Designing a minibinder against D,D-heptose 1,7-bisphosphate phosphatase

The target is D,D-heptose 1,7-bisphosphate phosphatase.

Target sequence: MKKIIFLDRDGVINVDHNYVYKIEDFEFEKNVIPGLKILEQNGFHFIIITNQSGIGRGYYAEKDFWNFNNHVEKELKKNGIEILKTYFSPYHPEGIGKYKKTSNCRKPAPGMLEQAEKDFEIDNANSWMIGDKWADVKCGKNFGIRSILVKTGKGGSDEKHKTDVEYIAEDLLDAAKFIVQK

Starting binder: QEPLSEEEFLRRFLDPLRIFLENLIDMAESGDPEIFSEENFFKAFKAFIEQVLSILGLGGISDN

Structure prediction before any mutation:
């Protein structure tokens, strides 16, 4: 079984520029590499769990998402950090055409984490969800793992999803230090 | 604040235009009038216009 850090992408790994999809707009968030290296050195593996409603809303296509996301994973790998898999949800209840639906895969619903559990043998007791929105924390709670909210990115601005959280961290480095001391 | 050059505007305009046209084509190819509808056309067109306005510095794209 693997200890997993489930990571939101925008506002946690890369700076959130609202519906970012162009490689030239990529920029690492604060202290990402030092934080992820601590976690990797302590036996954690990484999976990206990201809501991508910009696809359903018509601001970019799935191919634009993958082009950007592959660049994110490549930049992490240059720094010794491997992502096992990326899960995303393009759906929204008000999405365009085929993207109009309520989906169990859109956070705070736990569907992307449930799919990861089918794809990997996960040690849930030692796994964590890290996100910059309360929807991420609630996604982890709905799945049954501990969660950390980071103040980078949206910094918990989605107060309607506010729920219990294990820790509120300044950034990924602060989150990593907390996790390894548990 | 600074207006884009004509060349820079055209370069940035091509992505929203491509995305809009791809959405229309996908809807038309579905063969489903509930998918290829006035509602979905206006959603796609609105997204396109919002992107163009953002390029011109005249508005923001909603992040919800």
């Amino acid at each position: 079984m693997k200890k997993i850090i489930f990571l939101d992408r925008d506002g946690v790994i890369n700076v959130d520029h609202n519906y970012v999809y162009k490689i030239e707009d990529f920029e690492f968030e604060k202290n990402v590499i030092p934080g992820l290296k601590i976690l990797e050195q302590n036996g954690f593996h990484f999976i990206i769990i990201t809501n991508q409603s910009g696809i359903g809303r018509g601001y970019y296509a799935e191919k634009d998402f993958w082009n950007f996301n592959n660049h994110v994973e490549k930049e992490l790998k240059k720094n010794g950090i491997e992502i096992l898999k990326t899960y995303f949800s393009p759906y929204h209840p008000e999405g365009i055409g085929k993207y109009k639906k309520t989906s169990n895969c859109r956070k705070p619903a736990p569907g992307m984490l449930e799919q990861a559990e089918k794809d990997f043998e996960i040690d849930n007791a030692n796994s964590w969800m890290i996100g910059d929105k309360w929807a991420d924390v609630k996604c982890g709670k709905n799945f049954g793992i501990r969660s950390i909210l980071v103040k980078t990115g949206k910094g918990g601005s989605d107060e309607k999803h506010k729920t219990d959280v294990e820790y509120i961290a300044e950034d990924l480095l602060d989150a990593a230090k907390f996790i390894v001391q548990k | 604040q600074e207006p884009l050059s004509e060349e820079e505007f055209l370069r940035r305009f091509l992505d929203p235009l491509r995305i809009f046209l791809e959405n229309l084509i996908d809807m038309a190819e579905s063969g489903d009038p509930e998918i290829f509808s006035e509602e979905n056309f206006f959603k796609a067109f609105k997204a396109f216009i919002e992107q163009v306005l953002s390029i011109l510095g005249l508005g923001g794209i909603s992040d919800n």

All structures and binding effects described here are computed, not measured.

Q: With the starting binder as the reference, what does S62G do in its C-terminal loop?

A: Predicted binding is unchanged. The binder's S62 hydrogen-bonds to the target's Y19 through its backbone, and glycine does the same without a side chain. The reference keeps serine.

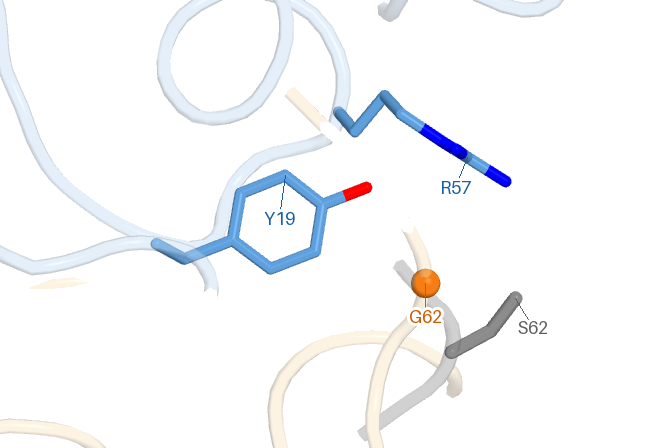
S62G with target residues Y19 and R57; in the close-ups, the old side chain is gray, the new one orange and the target's residues blue. Dashes in these pictures mark polar contacts in a single prediction; some don't hold up in repeat predictions, and the text doesn't count them.

Q: What happens with Q51N, in the binder's second helix?

A: Computed binding stays about level, so glutamine remains. Q51 rests against the target's Y59 and hydrogen-bonds to its backbone. The shorter asparagine gives up the packing but keeps the bond, which suggests that the amide is the useful part.

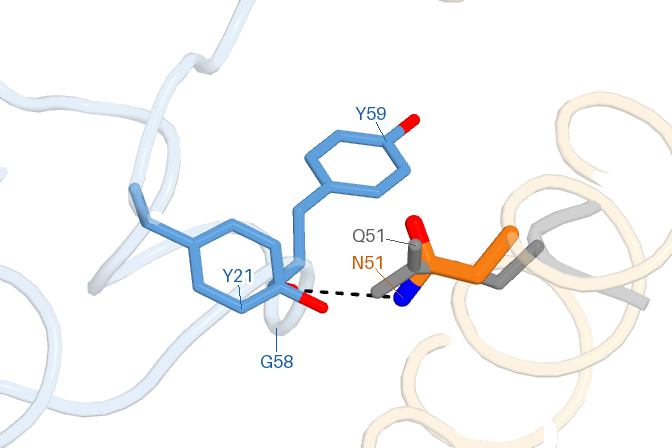
Q51N with target residues Y21, G58 and Y59.

Q: How does M27L, in the first helix, fare?

A: It comes out ahead in the prediction and becomes the reference. Methionine only grazes I96, in a loop of the target, while leucine settles against it. A branched, less flexible side chain probably makes a better match for this hydrophobic spot.

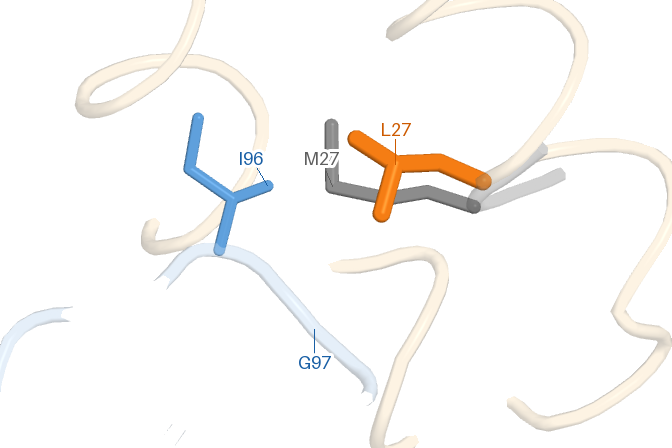
M27L with target residues I96 and G97.

Q: What does D63A do near the binder's C-terminus?

A: Predicted binding holds steady, and the mutation is not kept. The aspartate forms a salt bridge with the target's K154 but also lies near its negatively charged D16. Alanine merely brushes target residues N18, Y19 and K154. Losing an attraction and a repulsion together may leave little net effect.

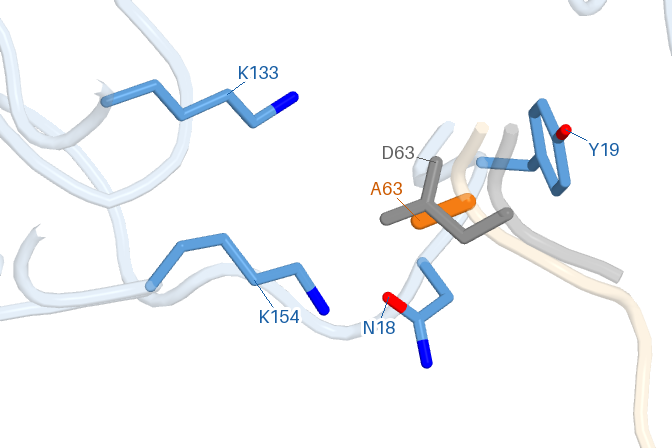
D63A with target residues N18, Y19, K133 and K154.

Q: What is the effect of D15S, in the first helix?

A: The model sees no real difference, so D15 stays. The aspartate lies against the target's K22 and forms a salt bridge with it, whereas serine makes only glancing contact with the target's Y21 and K22. This charge pair appears dispensable.

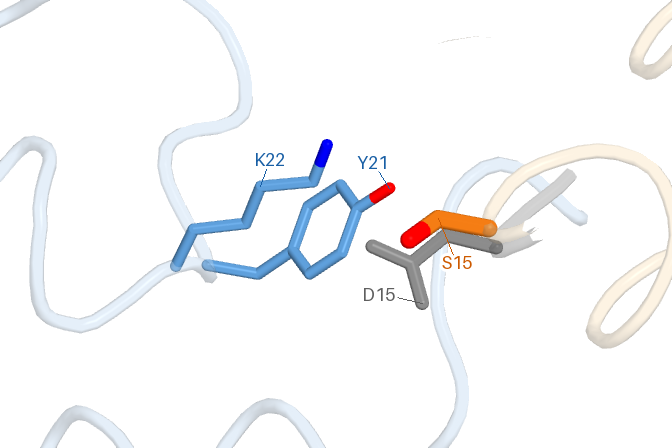
D15S with target residues Y21 and K22.

Q: Back in the C-terminal loop, what does S62D do?

A: Computed binding is about the same, and the reference stands. In the current reference, the backbone of S62 hydrogen-bonds to the target's Y19 and R57. Aspartate keeps only the bond to Y19, and its negative charge forms no salt bridge with the nearby R57.

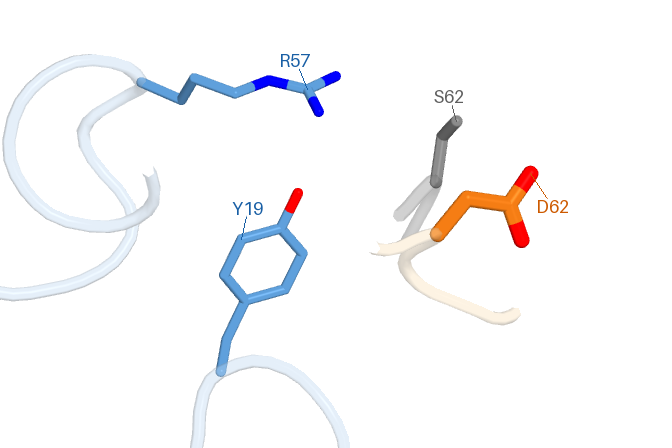
S62D with target residues Y19 and R57.

Q: How does I61L, one position earlier, compare?

A: This design is predicted to bind more tightly and takes over as the reference. Both isoleucine and leucine pack against the target's Y19 and Y59. The difference shows up next door, where the binder's S62 now leans on the target's R57 and hydrogen-bonds to Y59 through both backbone and side chain. Leucine branches farther from the backbone than isoleucine, which may let the loop sit more snugly.

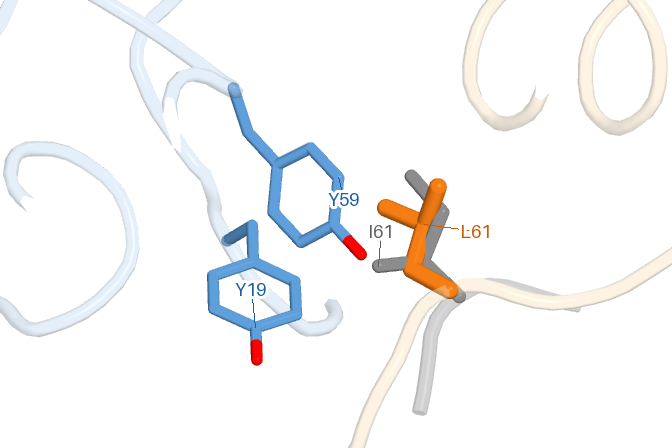
I61L with target residues Y19 and Y59.

Q: What comes of E50K, in the second helix?

A: Predicted binding is reduced, so glutamate stays. E50 packs against the target's Y59 and hydrogen-bonds to it, but lysine hardly reaches that residue. The binder's S62 also loses its packing on the target's R57 and its side-chain bond to Y59, and the binder's N23 loses a bond to the backbone of the target's G58. A carboxylate can accept a hydrogen bond from tyrosine while charged lysine cannot, so E50 may help hold this whole patch together.

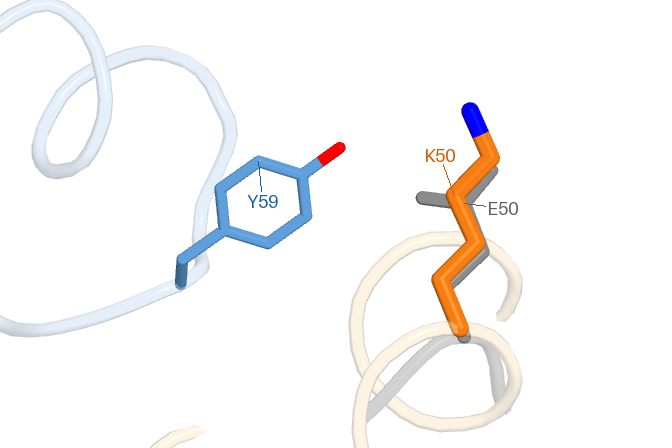
E50K with target residue Y59.

Q: What about N64K, at the binder's last residue?

A: It ties with the reference in the prediction and is not adopted. The asparagine packs on the target's Y19, bonds to S53 with its side chain, and bonds to Y19 and R106 with its backbone. Lysine keeps the Y19 and R106 contacts, trades the side-chain bond for backbone bonds to the target's S53 and H92, and adds a salt bridge to its D16. The contacts do not explain why these additions bring no gain.

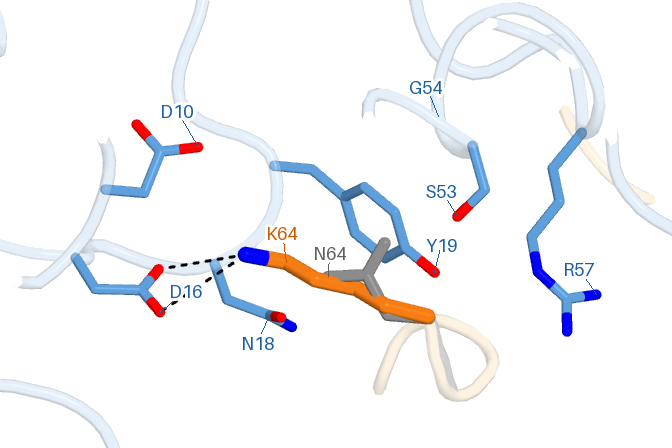
N64K with target residues D10, D16, N18, Y19, S53, G54 and R57.

Q: What does Q51F do in the second helix?

A: The binder is less likely to bind, by the model, and the mutation is dropped. Phenylalanine packs on the target's Y21, giving up both of glutamine's contacts with Y59. In the first helix, I19 loses its own packing on Y21, while D15 gains a hydrogen bond to Y21 and stops packing on the target's K22. Since asparagine was tolerated here, the missing bond to the Y59 backbone is a likely cause, perhaps along with the ring's bulk.

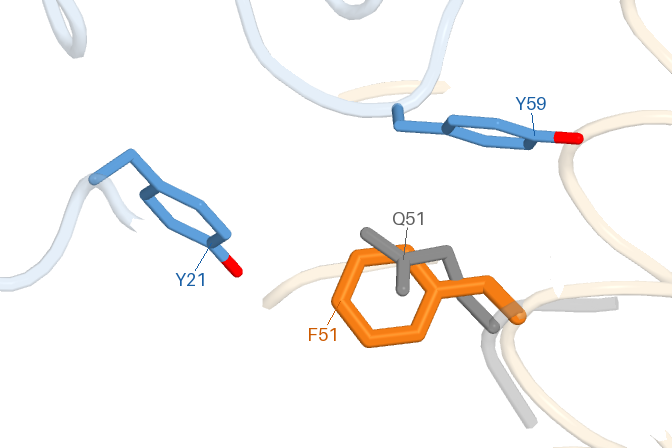
Q51F with target residues Y21 and Y59.

Q: How does R18E, in the first helix, turn out?

A: Computed binding goes down, and arginine is retained. R18 faces an oppositely charged pair on a target helix, forming a salt bridge with D64 while sitting close to the positive K63. Glutamate switches partners and pairs with K63. The bridge to D64 seems to be worth more, possibly because the binder's E22 already pairs with K63.

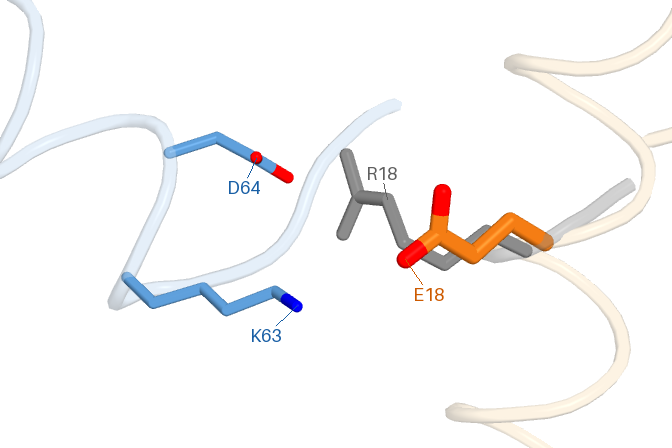
R18E with target residues K63 and D64.

Q: And R18K, at the same position?

A: It comes out behind in the prediction, so R18 stays. Lysine remains near the target's like-charged K63 but fails to bridge to D64. At the C-terminus, the binder's N64 gains a bond to the backbone of the target's S53, which evidently does not compensate. Both replacements lose the D64 bridge, suggesting that arginine's reach and broad guanidinium group matter beyond its charge.

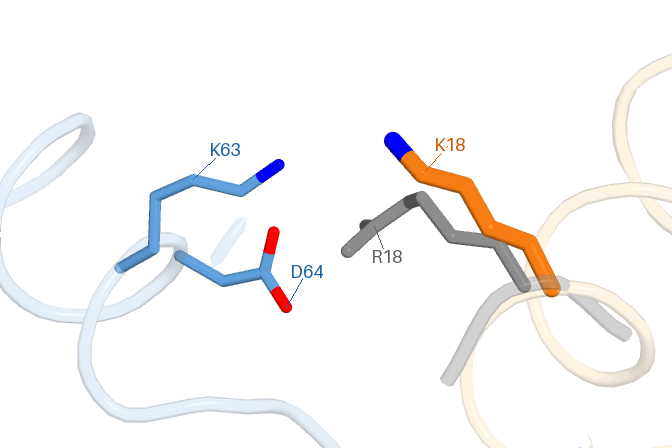
R18K with target residues K63 and D64.

Q: What happens with E39W, in the second helix?

A: The design is predicted to bind more weakly and is set aside. E39 forms a salt bridge with the target's K100, whereas tryptophan finds no lasting contact with the target. The mutation seems to surrender a useful charge pair for a large ring with nothing to rest on.

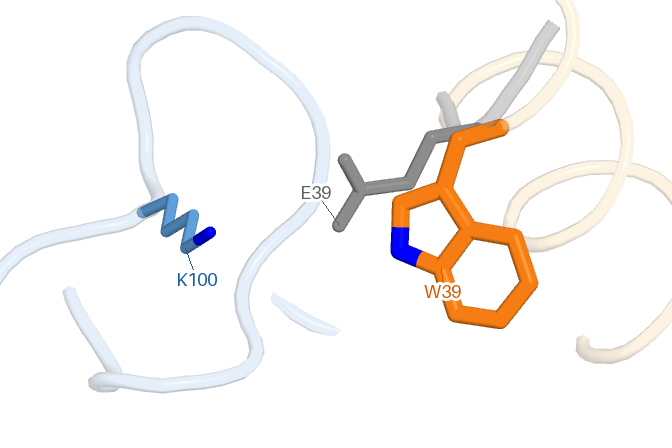
E39W with target residue K100.

Q: How does Q51P fare in the same helix?

A: Computed binding falls sharply, and glutamine stays. Proline keeps neither the hydrogen bond nor the packing with the target's Y59. The binder's S62 also loses its hold on the target's R57 and Y59, and the binder's E22 ends up near the like-charged target residue D64. Proline lacks the backbone NH that a helix relies on, so it may distort the helix as well as remove the amide.

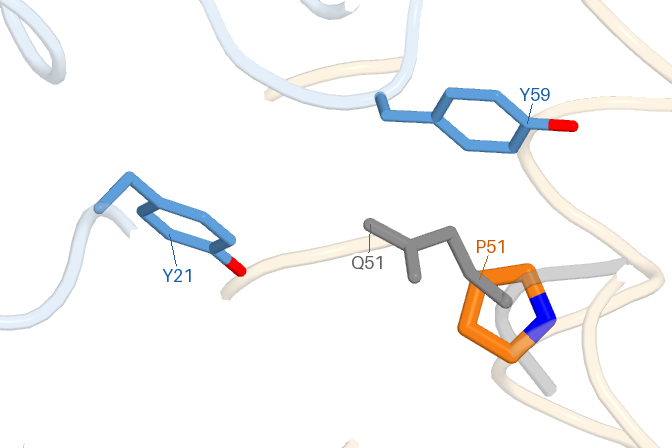
Q51P with target residues Y21 and Y59.

Q: What does S62P do in the C-terminal loop?

A: Predicted binding is improved, making this the new reference. Proline keeps the backbone bond to the target's Y19 and the packing on R57, and it replaces serine's hydrogen bonds to Y59 with packing. The binder's N64 gains bonds to the backbones of the target's N51 and S53. Elsewhere, the binder's D15 stops packing on the target's K22, and its R12 comes near that like charge. Glycine and aspartate made no difference here in earlier references, so proline may help by fitting its ring against Y59 and stiffening the loop in a suitable shape.

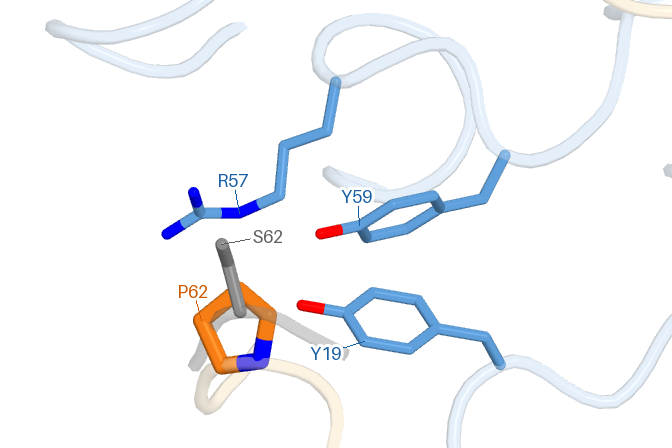
S62P with target residues Y19, R57 and Y59.

Q: What is the effect of L14R, in the first helix?

A: Computed binding barely moves, and leucine stays. Neither side chain makes a stable contact with the target. The binder's R12 no longer sits close to the target's K22, but easing that repulsion brings no visible benefit.

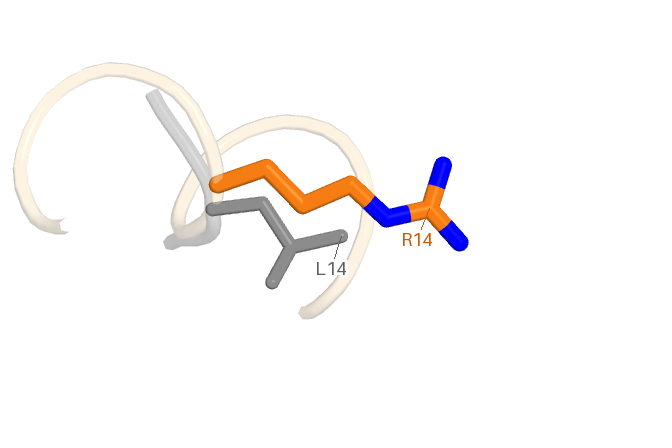
L14R, with no target residue close enough to be drawn.

Q: What comes of P62L, in the C-terminal loop?

A: It comes out far behind in the prediction, so proline is kept. Leucine loses proline's backbone bond to the target's Y19 and its packing on R57 and Y59, and the binder's L61 comes away from Y19 and Y59 as well. Flexibility alone is an unlikely explanation, since glycine was tolerated earlier. More plausibly, a bulky hydrophobic side chain does not fit here and dislodges the loop.

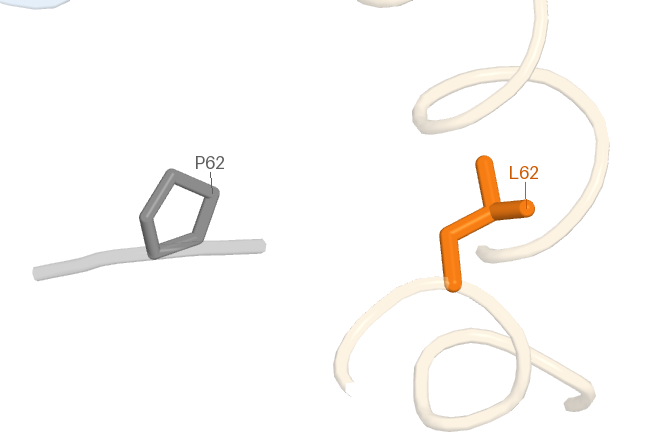
P62L, with the old binder laid onto the new pose and no target residue close enough to be drawn.

The best design overall carries M27L+I61L+S62P. It comes out far ahead of the starting binder in the prediction, and its interface is modelled with confidence.

Final binder: QEPLSEEEFLRRFLDPLRIFLENLIDLAESGDPEIFSEENFFKAFKAFIEQVLSILGLGGLPDN

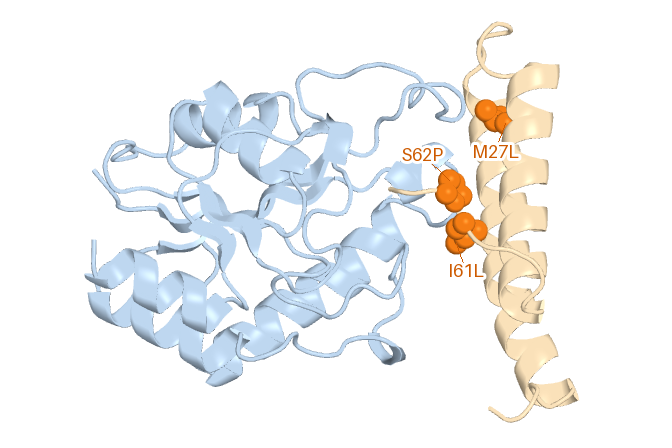
The final complex, with the target in pale blue, the binder in pale orange and the side chains that differ from the start as orange spheres.

The predictions favor a binder that gathers around the target's Y59 and holds a loop against its Y19 and R57. On the binder's second helix, that means a hydrogen-bond acceptor such as glutamate at position 50 and an amide, glutamine or asparagine, at 51. In the loop, they favor leucine at 61 and proline at 62. The binder's I19 and A47 also pack on Y59, though neither was varied.

Away from this center, the model prefers leucine at binder position 27 against the target's I96, arginine at 18 to reach the target's D64, and glutamate at 39 to pair with its K100. Binder positions 14, 15, 63 and 64 each tolerate the one substitution tried, so not every salt bridge counts. The changes to avoid, by these predictions, are lysine at 50, glutamate or lysine at 18, tryptophan at 39, phenylalanine at 51 and, above all, proline at 51 or leucine at 62.